How does an antibody hold a stretch of protein where charged and greasy side chains sit side by side? It has to satisfy a glutamate and a histidine while covering the proline and valine next to them. That is the problem posed by the N-terminal region of our target, a GNAT family acetyltransferase from Bacillota. Every structure and effect here is a computational prediction, judged at the interface, and none is measured.

Here is the target: MISPEIIHVNYIKKEAQTGSYCGMRYRLSKGKNEEGDCMDVTIWPEPFCFVKTPAEQKTTKQFSLTQEGCLEAVAWLNEQHKKGSYR

And here is our starting Fv: VH: QVQLQQSGPRLVRPSQTLSLTCAISGDSVGAAYTLWSWIRQSPSRGLEWLGRTYLFLKWINDYAVSVKSRITVNPDTSRNQFTLQLNSVTPEDTALYYCARMRLGDSDVVITALDYWGQGTLVTVSS VL: QSALTQPASVSGSPGQSITISCTGTSSDIGSGNYVNWYQQHPDKAPKVLLYETSKRPSGVSSRFSGSKSGNTASLTISGLQAEDQADYHCSSAASNPDTVFGGGTKLTVL

In silico complex, binder last:
């Protein structure tokens, strides 16, 4: 399971966080939507980094750039891992 | 001020269940963005995180892989405490056990680390 | 097991600066995770020394500083004093398991 400790609002406001969990790679970054700043959470299958992975292999969901949004993102990441064909 | 007070037996026989309680004052076990953890310490393994409980929409537990099959951490909102149960103990479970708090947050005043610790309980597993 | 590697011991004389390293992998420290440092005196629970890699809680001396680069975090103690003699632990969130500690470093002040 991906930890709620791993996602830091103050870190993401400054730069992206990346990681992996059992075959699923993920990236959390500051994004924008119609309401302003948000958090973009992207997942893709290993083995390549974000830049080298084709766009069609990526899935992105937006969350609020808040502590609540970070906890929602953790829940979503774990749900996606459970549903997906990862290790 | 936040204080964590531990209680529980200090001697446990092999194959039995180790049970400890962490009573909280100055905070709530159900507080938002707050992780309540158990950690143990031994000379051979140093500090070892065992598991946590926290409330986000529902009660969530995360457990270390090394103990996942034997551990349970339960919150008790009515007594404002949380417990550790470790089943089927062996002498390798002999350690100093701590409970600790971590507050998550985006405020400059939130310390996102294990900022309050219980006093520690040395549990010996021996015949 | 311990996912973070610290030296088992470090020593220094009063007034010197020392550095304690904490080396992990690309899946913990190297993935942009914060590192926390804890100081533990004998027979006491650990206490937060640094959090979010380099931030000091109120009451912690500015002689303590932290940084990270790649897979390695560093705790630097300047102007070493006798009361700095303690065990020092680093920790980080990891992708699996959720929270990891270093093996700890015993600092001896000569």
């Amino acid at each position: 399971m991906i930890s709620p400790e791993i996602i830091h609002v103050n870190y993401i406001k400054k730069e992206a966080q990346t990681g992996s969990y059992c075959g699923m790679r993920y990236r959390l970054s500051k994004g924008k939507n119609e309401e302003g700043d948000c958090m973009d959470v992207t997942i893709w299958p290993e083995p390549f980094c974000f830049v080298k992975t084709p766009a069609e292999q990526k899935t992105t969901k937006q969350f609020s750039l808040t502590q609540e949004g970070c906890l929602e993102a953790v829940a979503w990441l774990n749900e996606q891992h459970k549903k997906g064909s990862y290790r | 001020q936040v204080q964590l007070q531990q209680s529980g037996p200090r001697l446990v026989r092999p194959s039995q269940t180790l049970s400890l309680t962490c009573a909280i004052s100055g905070d709530s076990v159900g507080a938002a963005y707050t992780l309540w953890s158990w950690i143990r310490q031994s000379p051979s393994r140093g500090l070892e995180w065992l598991g946590r409980t926290y409330l986000f929409l529902k009660w969530i537990n995360d457990y270390a892989v090394s103990v996942k099959s034997r551990i349970t951490v339960n919150p008790d909102t009515s007594r404002n405490q949380f417990t550790l149960q470790l089943n089927s103990v062996t002498p390798e479970d002999t350690a100093l056990y701590y409970c600790a708090r971590m507050r998550l947050g985006d405020s400059d005043v939130v310390i996102t680390a294990l900022d309050y610790w219980g006093q520690g309980t040395l549990v010996t597993v021996s015949s | 097991q311990s996912a973070l590697t610290q030296p088992a011991s470090v020593s220094g004389s009063p007034g010197q600066s020392i550095t304690i390293s904490c080396t992990g992998t690309s899946s913990d420290i190297g993935s942009g995770n914060y590192v926390n440092w804890y100081q533990q005196h004998p027979d006491k629970a650990p206490k937060v020394l640094l959090y979010e890699t380099s931030k000091r809680p109120s009451g912690v001396s500015s002689r303590f500083s932290g940084s990270k680069s790649g897979n390695t975090a560093s705790l630097t103690i300047s102007g070493l004093q006798a009361e700095d003699q303690a065990d020092y632990h680093c920790s980080s969130a990891a992708s699996n398991p959720d929270t990891v500690f270093g093996g700890g470093t015993k600092l001896t002040v000569l």

Numbering is sequential along each chain. H: and L: mark the antibody's heavy and light chains, and residues without a prefix belong to the target.

At the start, Glu5 forms a salt bridge with H:Arg52 and a hydrogen bond with L:Thr99. H:Leu35, H:Tyr54 and H:Leu104 surround Pro4, L:Tyr34 lies against His8 and Tyr11, and H:Tyr33 and H:Phe56 cover a helix around Leu71. Each mutant is built on, and compared with, the best design so far, which we call the template.

We begin with L:A93N + L:N96L, and predicted affinity falls. In the template, L:Ala93 fits against Glu5 and Ile6, while L:Asn96 rests on Tyr21. The mutant cannot be placed reliably, so we cannot tell which contact suffers.

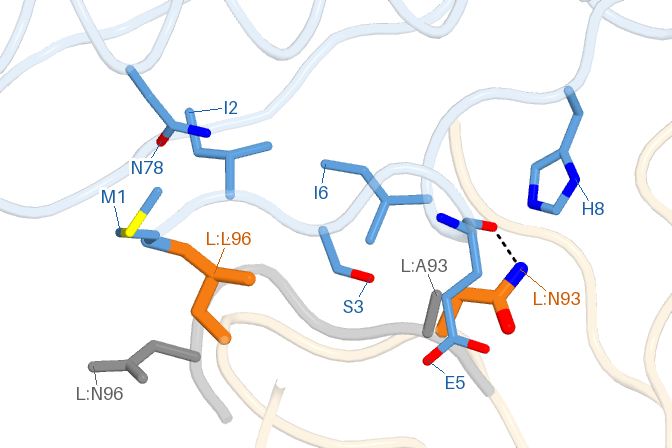
L:A93N + L:N96L near Ser3, Glu5, Ile6 and His8, with old side chains gray, new ones orange and target residues blue. Only one of the repeated predictions is pictured each time, with dashes for its possible hydrogen bonds; the text goes by what most predictions agree on, which may be fewer bonds.

With L:A93I alone, predicted affinity also falls. Again the pose is uncertain. Still, a polar and a greasy replacement have both appeared in poorer mutants, which suggests little room beside Glu5 and Ile6 for more than a methyl group.

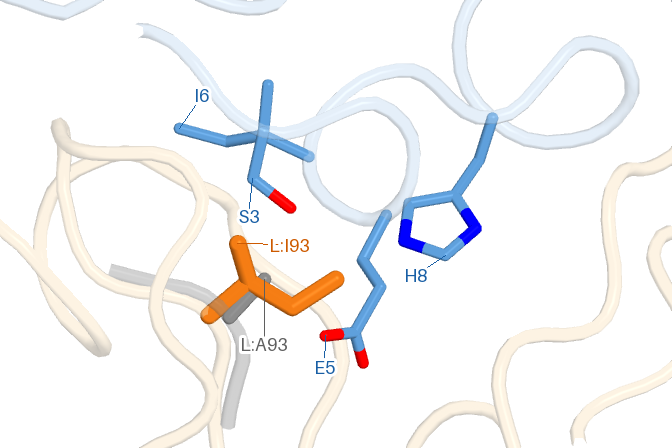
L:A93I laid onto the template's pose, near Glu5, Ile6 and His8.

Next comes H:D106N + H:T112H, and predicted affinity rises sharply. H:Thr112 has no stable contact, whereas H:His112 lies against Glu5 and His8 and hydrogen-bonds to the Glu5 backbone. H:Asn106 touches Val9 just as the aspartate does, and L:Tyr34 gives up its bond to the Tyr11 backbone. The histidine looks the likelier contributor, though this pair cannot establish that. Both mutations enter the template.

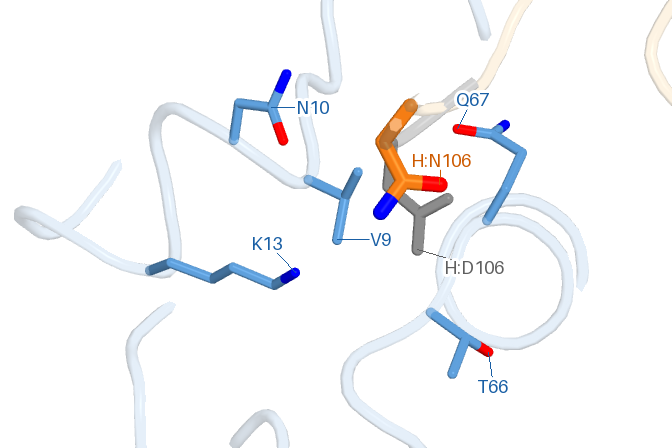
H:D106N beside Val9, Asn10 and Lys13.

H:V109E makes predicted affinity rise. Neither valine nor glutamate holds a steady contact from this CDR-H3 position, so the contacts leave the gain unexplained. We carry the glutamate forward.

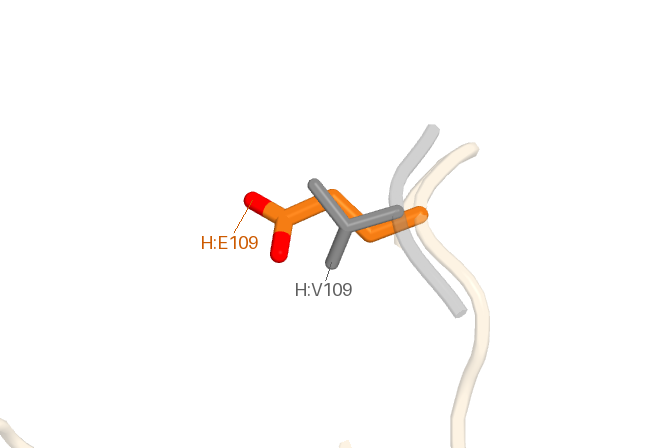
H:V109E, with no target residue close enough to draw.

For H:H112T + L:P97G, predicted affinity falls steeply, and no dependable pose emerges. The mutant removes the ring that meets Glu5 and His8, along with a proline that only grazes Met1 and Ser3. Threonine may lack the necessary reach, and glycine may also loosen CDR-L3.

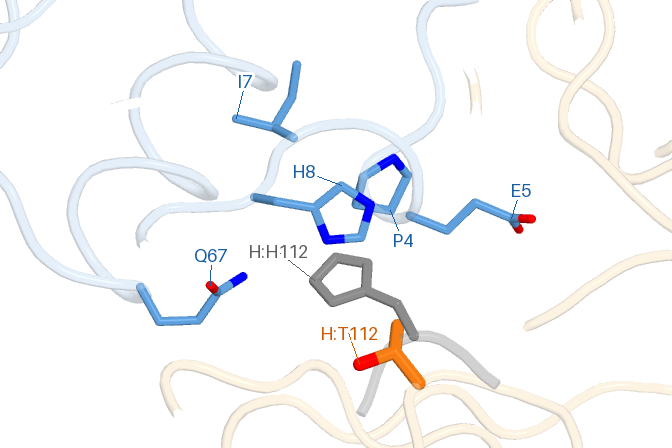
H:H112T near Pro4, Glu5 and His8.

What about H:H112N by itself? Predicted affinity falls a long way. Asparagine hydrogen-bonds to His8, and H:Leu104 picks up Glu5, but the histidine's packing and its bond to the Glu5 backbone disappear. This mutant isolates the position, and it suggests that polarity is insufficient: an imidazole offers a flat packing surface as well as a hydrogen bond. The histidine stays.

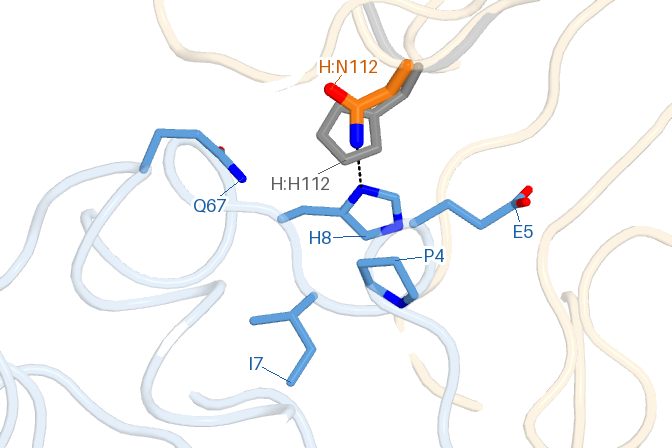
H:H112N near Glu5, Ile7 and His8.

With H:Y54F + L:T99P, predicted affinity falls sharply. In the template, H:Tyr54 leans on Pro4 and L:Thr99 hydrogen-bonds to Glu5. Each mutation removes a hydroxyl, and proline also removes a backbone NH and restricts the loop. Depriving Glu5 of a partner is a plausible cost, but we have no trustworthy pose to check.

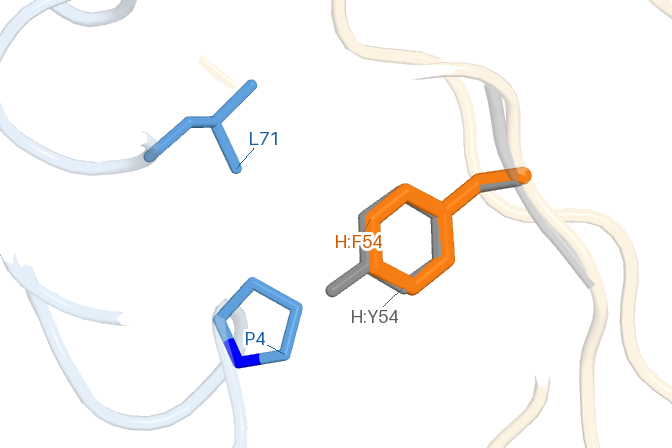
H:Y54F laid onto the template's pose, beside Pro4 and Leu71.

Now take H:F56L + L:N33L, which brings a large fall in predicted affinity. H:Phe56 spans Leu71 and Glu72, while the smaller leucine reaches only Leu71. L:Leu33 scarcely meets Ile6, where the asparagine sits snugly. H:Tyr33 gains a hydrogen bond to Glu68, but the H:Gly105 backbone loses one to Gln67. Thinner packing at either mutated site could be responsible.

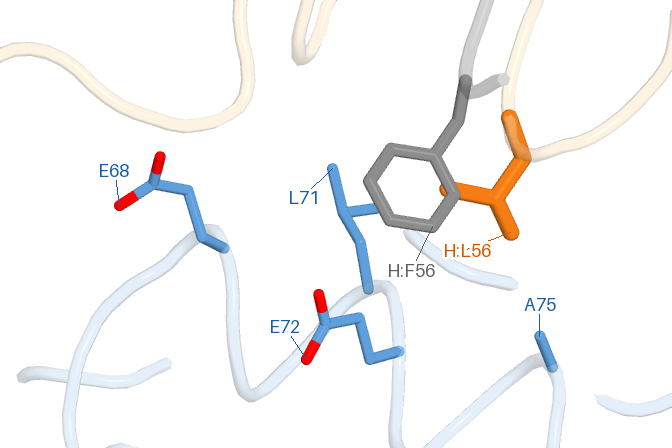
H:F56L facing Glu68, Leu71 and Glu72.

In H:L57R + L:Y34F, predicted affinity rises strongly. H:Arg57, like the leucine before it, has no lasting contact. L:Phe34 keeps its ring against His8 and Tyr11, so that packing needs no hydroxyl. Elsewhere, H:Leu35 reaches Glu5, H:Phe56 reaches Glu68, and the L:Gly32 backbone bonds to Gln17, while H:Arg52 loses its bond to Ser3 and L:Ala93 leaves Ile6. The gain may come from this resettling, and we cannot assign it to either mutation. This becomes the template.

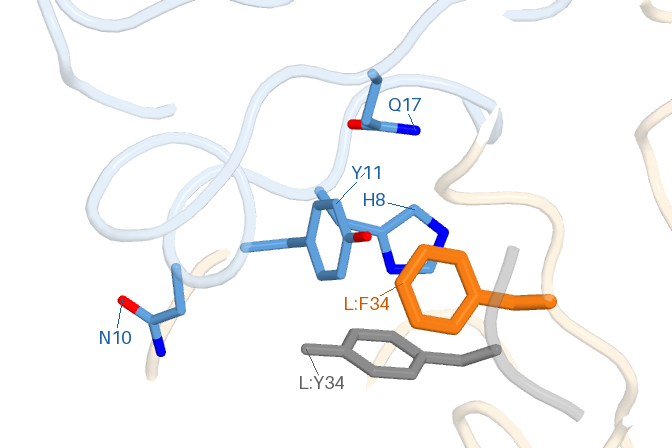
L:Y34F among His8, Asn10, Tyr11 and Gln17.

L:G32N leaves predicted affinity about level. Glycine's backbone bond to Gln17 gives way to packing on Tyr11 and Gln17 and a bond to the Ala16 backbone, while H:Leu35 slips off Glu5. It looks like an even trade, and we keep glycine.

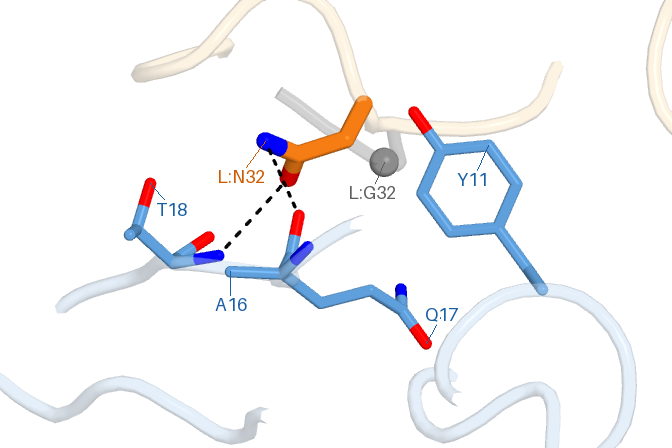
L:G32N near Tyr11, Ala16 and Gln17.

Next door, with L:S31F, predicted affinity hardly moves. Serine only brushes Tyr11, Gln17 and Thr18, whereas phenylalanine covers Thr18, Gly19 and Ser20. H:Asp62 now meets Met1 and L:Ser95 bonds to the Ser20 backbone, but H:Leu35 loses Glu5 and H:Leu104 loses Pro4. Gains at the edge seem to be offset at the centre, and the template stands.

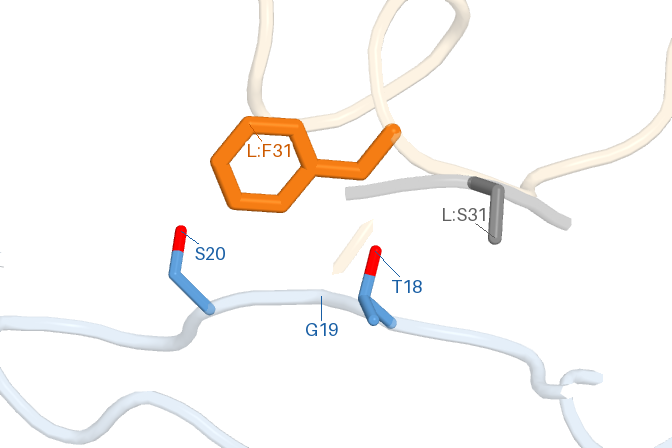
L:S31F beside Thr18, Gly19 and Ser20, with the template laid onto the mutant's pose.

When we turn to H:L35M + H:G105Y, predicted affinity falls. Methionine keeps leucine's contact with Pro4 but misses Glu5. Tyrosine lies against Val9 and Gln67, yet glycine's backbone bond to Gln67 is gone. H:Asn106 also parts from Val9, and L:Gly32 from Gln17. Perhaps added bulk is a poor exchange for backbone hydrogen bonds, though the methionine may share the cost.

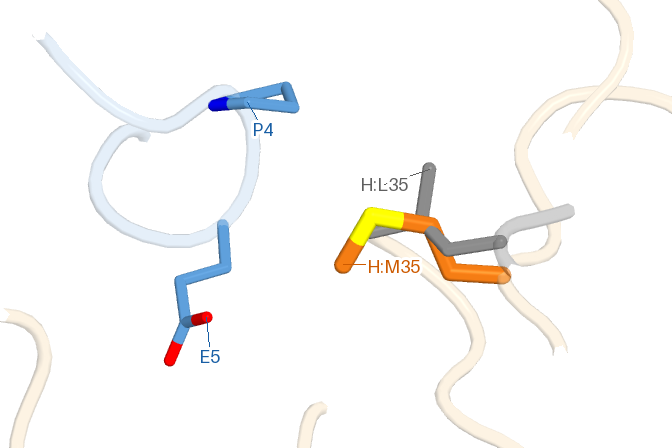
H:L35M next to Pro4 and Glu5.

For H:M102Q + L:F34Y, predicted affinity falls heavily. Glutamine keeps methionine's contact with Glu5 and adds a hydrogen bond, and tyrosine keeps the ring packing and bonds to the Tyr11 backbone. L:Ala93 also regains Ile6. However, H:His112 switches its bond from the Glu5 backbone to His8, and L:Glu52 loses its own bond to His8. New polar groups must shed water, and here they may also upset a better network. We keep methionine and phenylalanine.

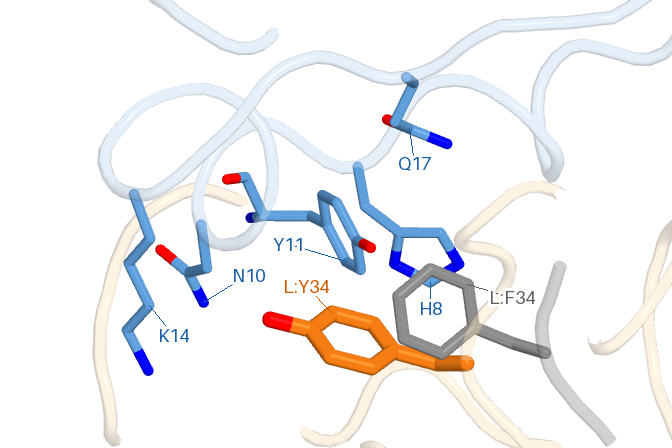
L:F34Y near His8, Tyr11 and Lys14.

With H:N106A, predicted affinity holds roughly steady. Alanine only skims Val9 and Asn10, while H:Leu104 takes over a Glu5 contact from H:Leu35. Asparagine's packing on Val9 therefore seems to contribute little, although it remains in the template.

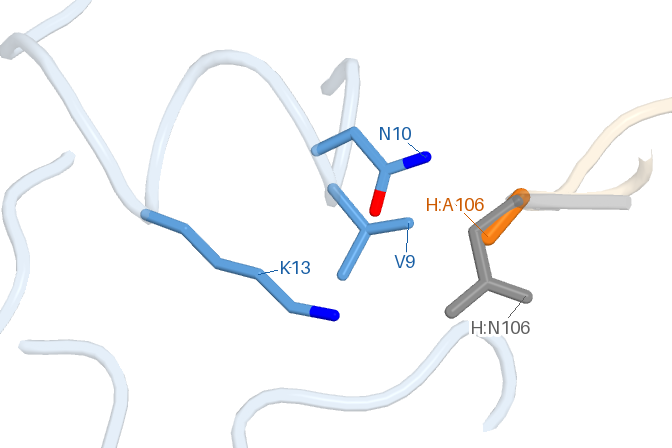
H:N106A beside Val9, Asn10 and Lys13.

L:S31T + L:D98N leaves predicted affinity essentially unchanged. Threonine, like serine, just grazes Thr18. Asparagine makes glancing contact with Ser3 and Glu5, where the template's aspartate has nothing steady. Both appear too lightly engaged to matter, and neither is kept.

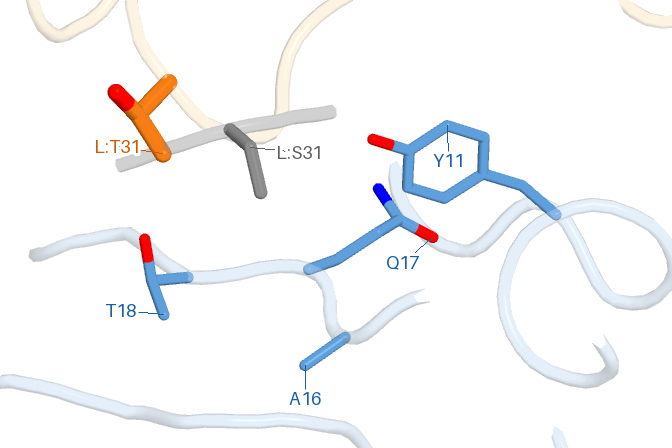
L:S31T near Tyr11, Gln17 and Thr18.

The best design in this series thus carries H:D106N + H:T112H + H:V109E + H:L57R + L:Y34F. Its interface is modelled with confidence, and its predicted affinity is far above that of the start.

Here is its sequence: VH: QVQLQQSGPRLVRPSQTLSLTCAISGDSVGAAYTLWSWIRQSPSRGLEWLGRTYLFRKWINDYAVSVKSRITVNPDTSRNQFTLQLNSVTPEDTALYYCARMRLGNSDEVIHALDYWGQGTLVTVSS VL: QSALTQPASVSGSPGQSITISCTGTSSDIGSGNFVNWYQQHPDKAPKVLLYETSKRPSGVSSRFSGSKSGNTASLTISGLQAEDQADYHCSSAASNPDTVFGGGTKLTVL

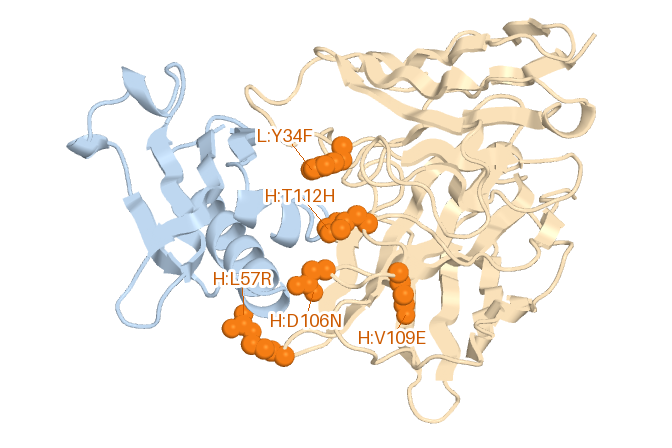
The whole final complex, with the target pale blue, the antibody pale orange and side chains that differ from the start as orange spheres.

So what does this target want? The predictions favor a close fit around Pro4, Glu5 and His8. The clearest case is H:His112, whose ring both packs and bonds to the target's backbone. Glu5 takes a positive charge from H:Arg52, a hydrogen bond from L:Thr99 and nonpolar cover from H:Met102, with a small L:Ala93 alongside. Pro4 sits among H:Leu35, H:Tyr54 and H:Leu104, and His8 meets aromatic L:Phe34 and acidic L:Glu52. Along the helix, the models favor the rings of H:Tyr33 and H:Phe56 and the backbone bond of H:Gly105. Most of these preferences rest on contacts or paired mutations, whereas H:Glu109 helps on its own without a steady contact.

The predictions argue against enlarging L:Ala93, replacing H:His112 with a smaller polar residue, or adding bulk and polar groups that displace existing hydrogen bonds. At L:Ser31 and L:Gly32, extra contact brings no clear predicted gain, so judge each new contact by what it does to the rest of the interface.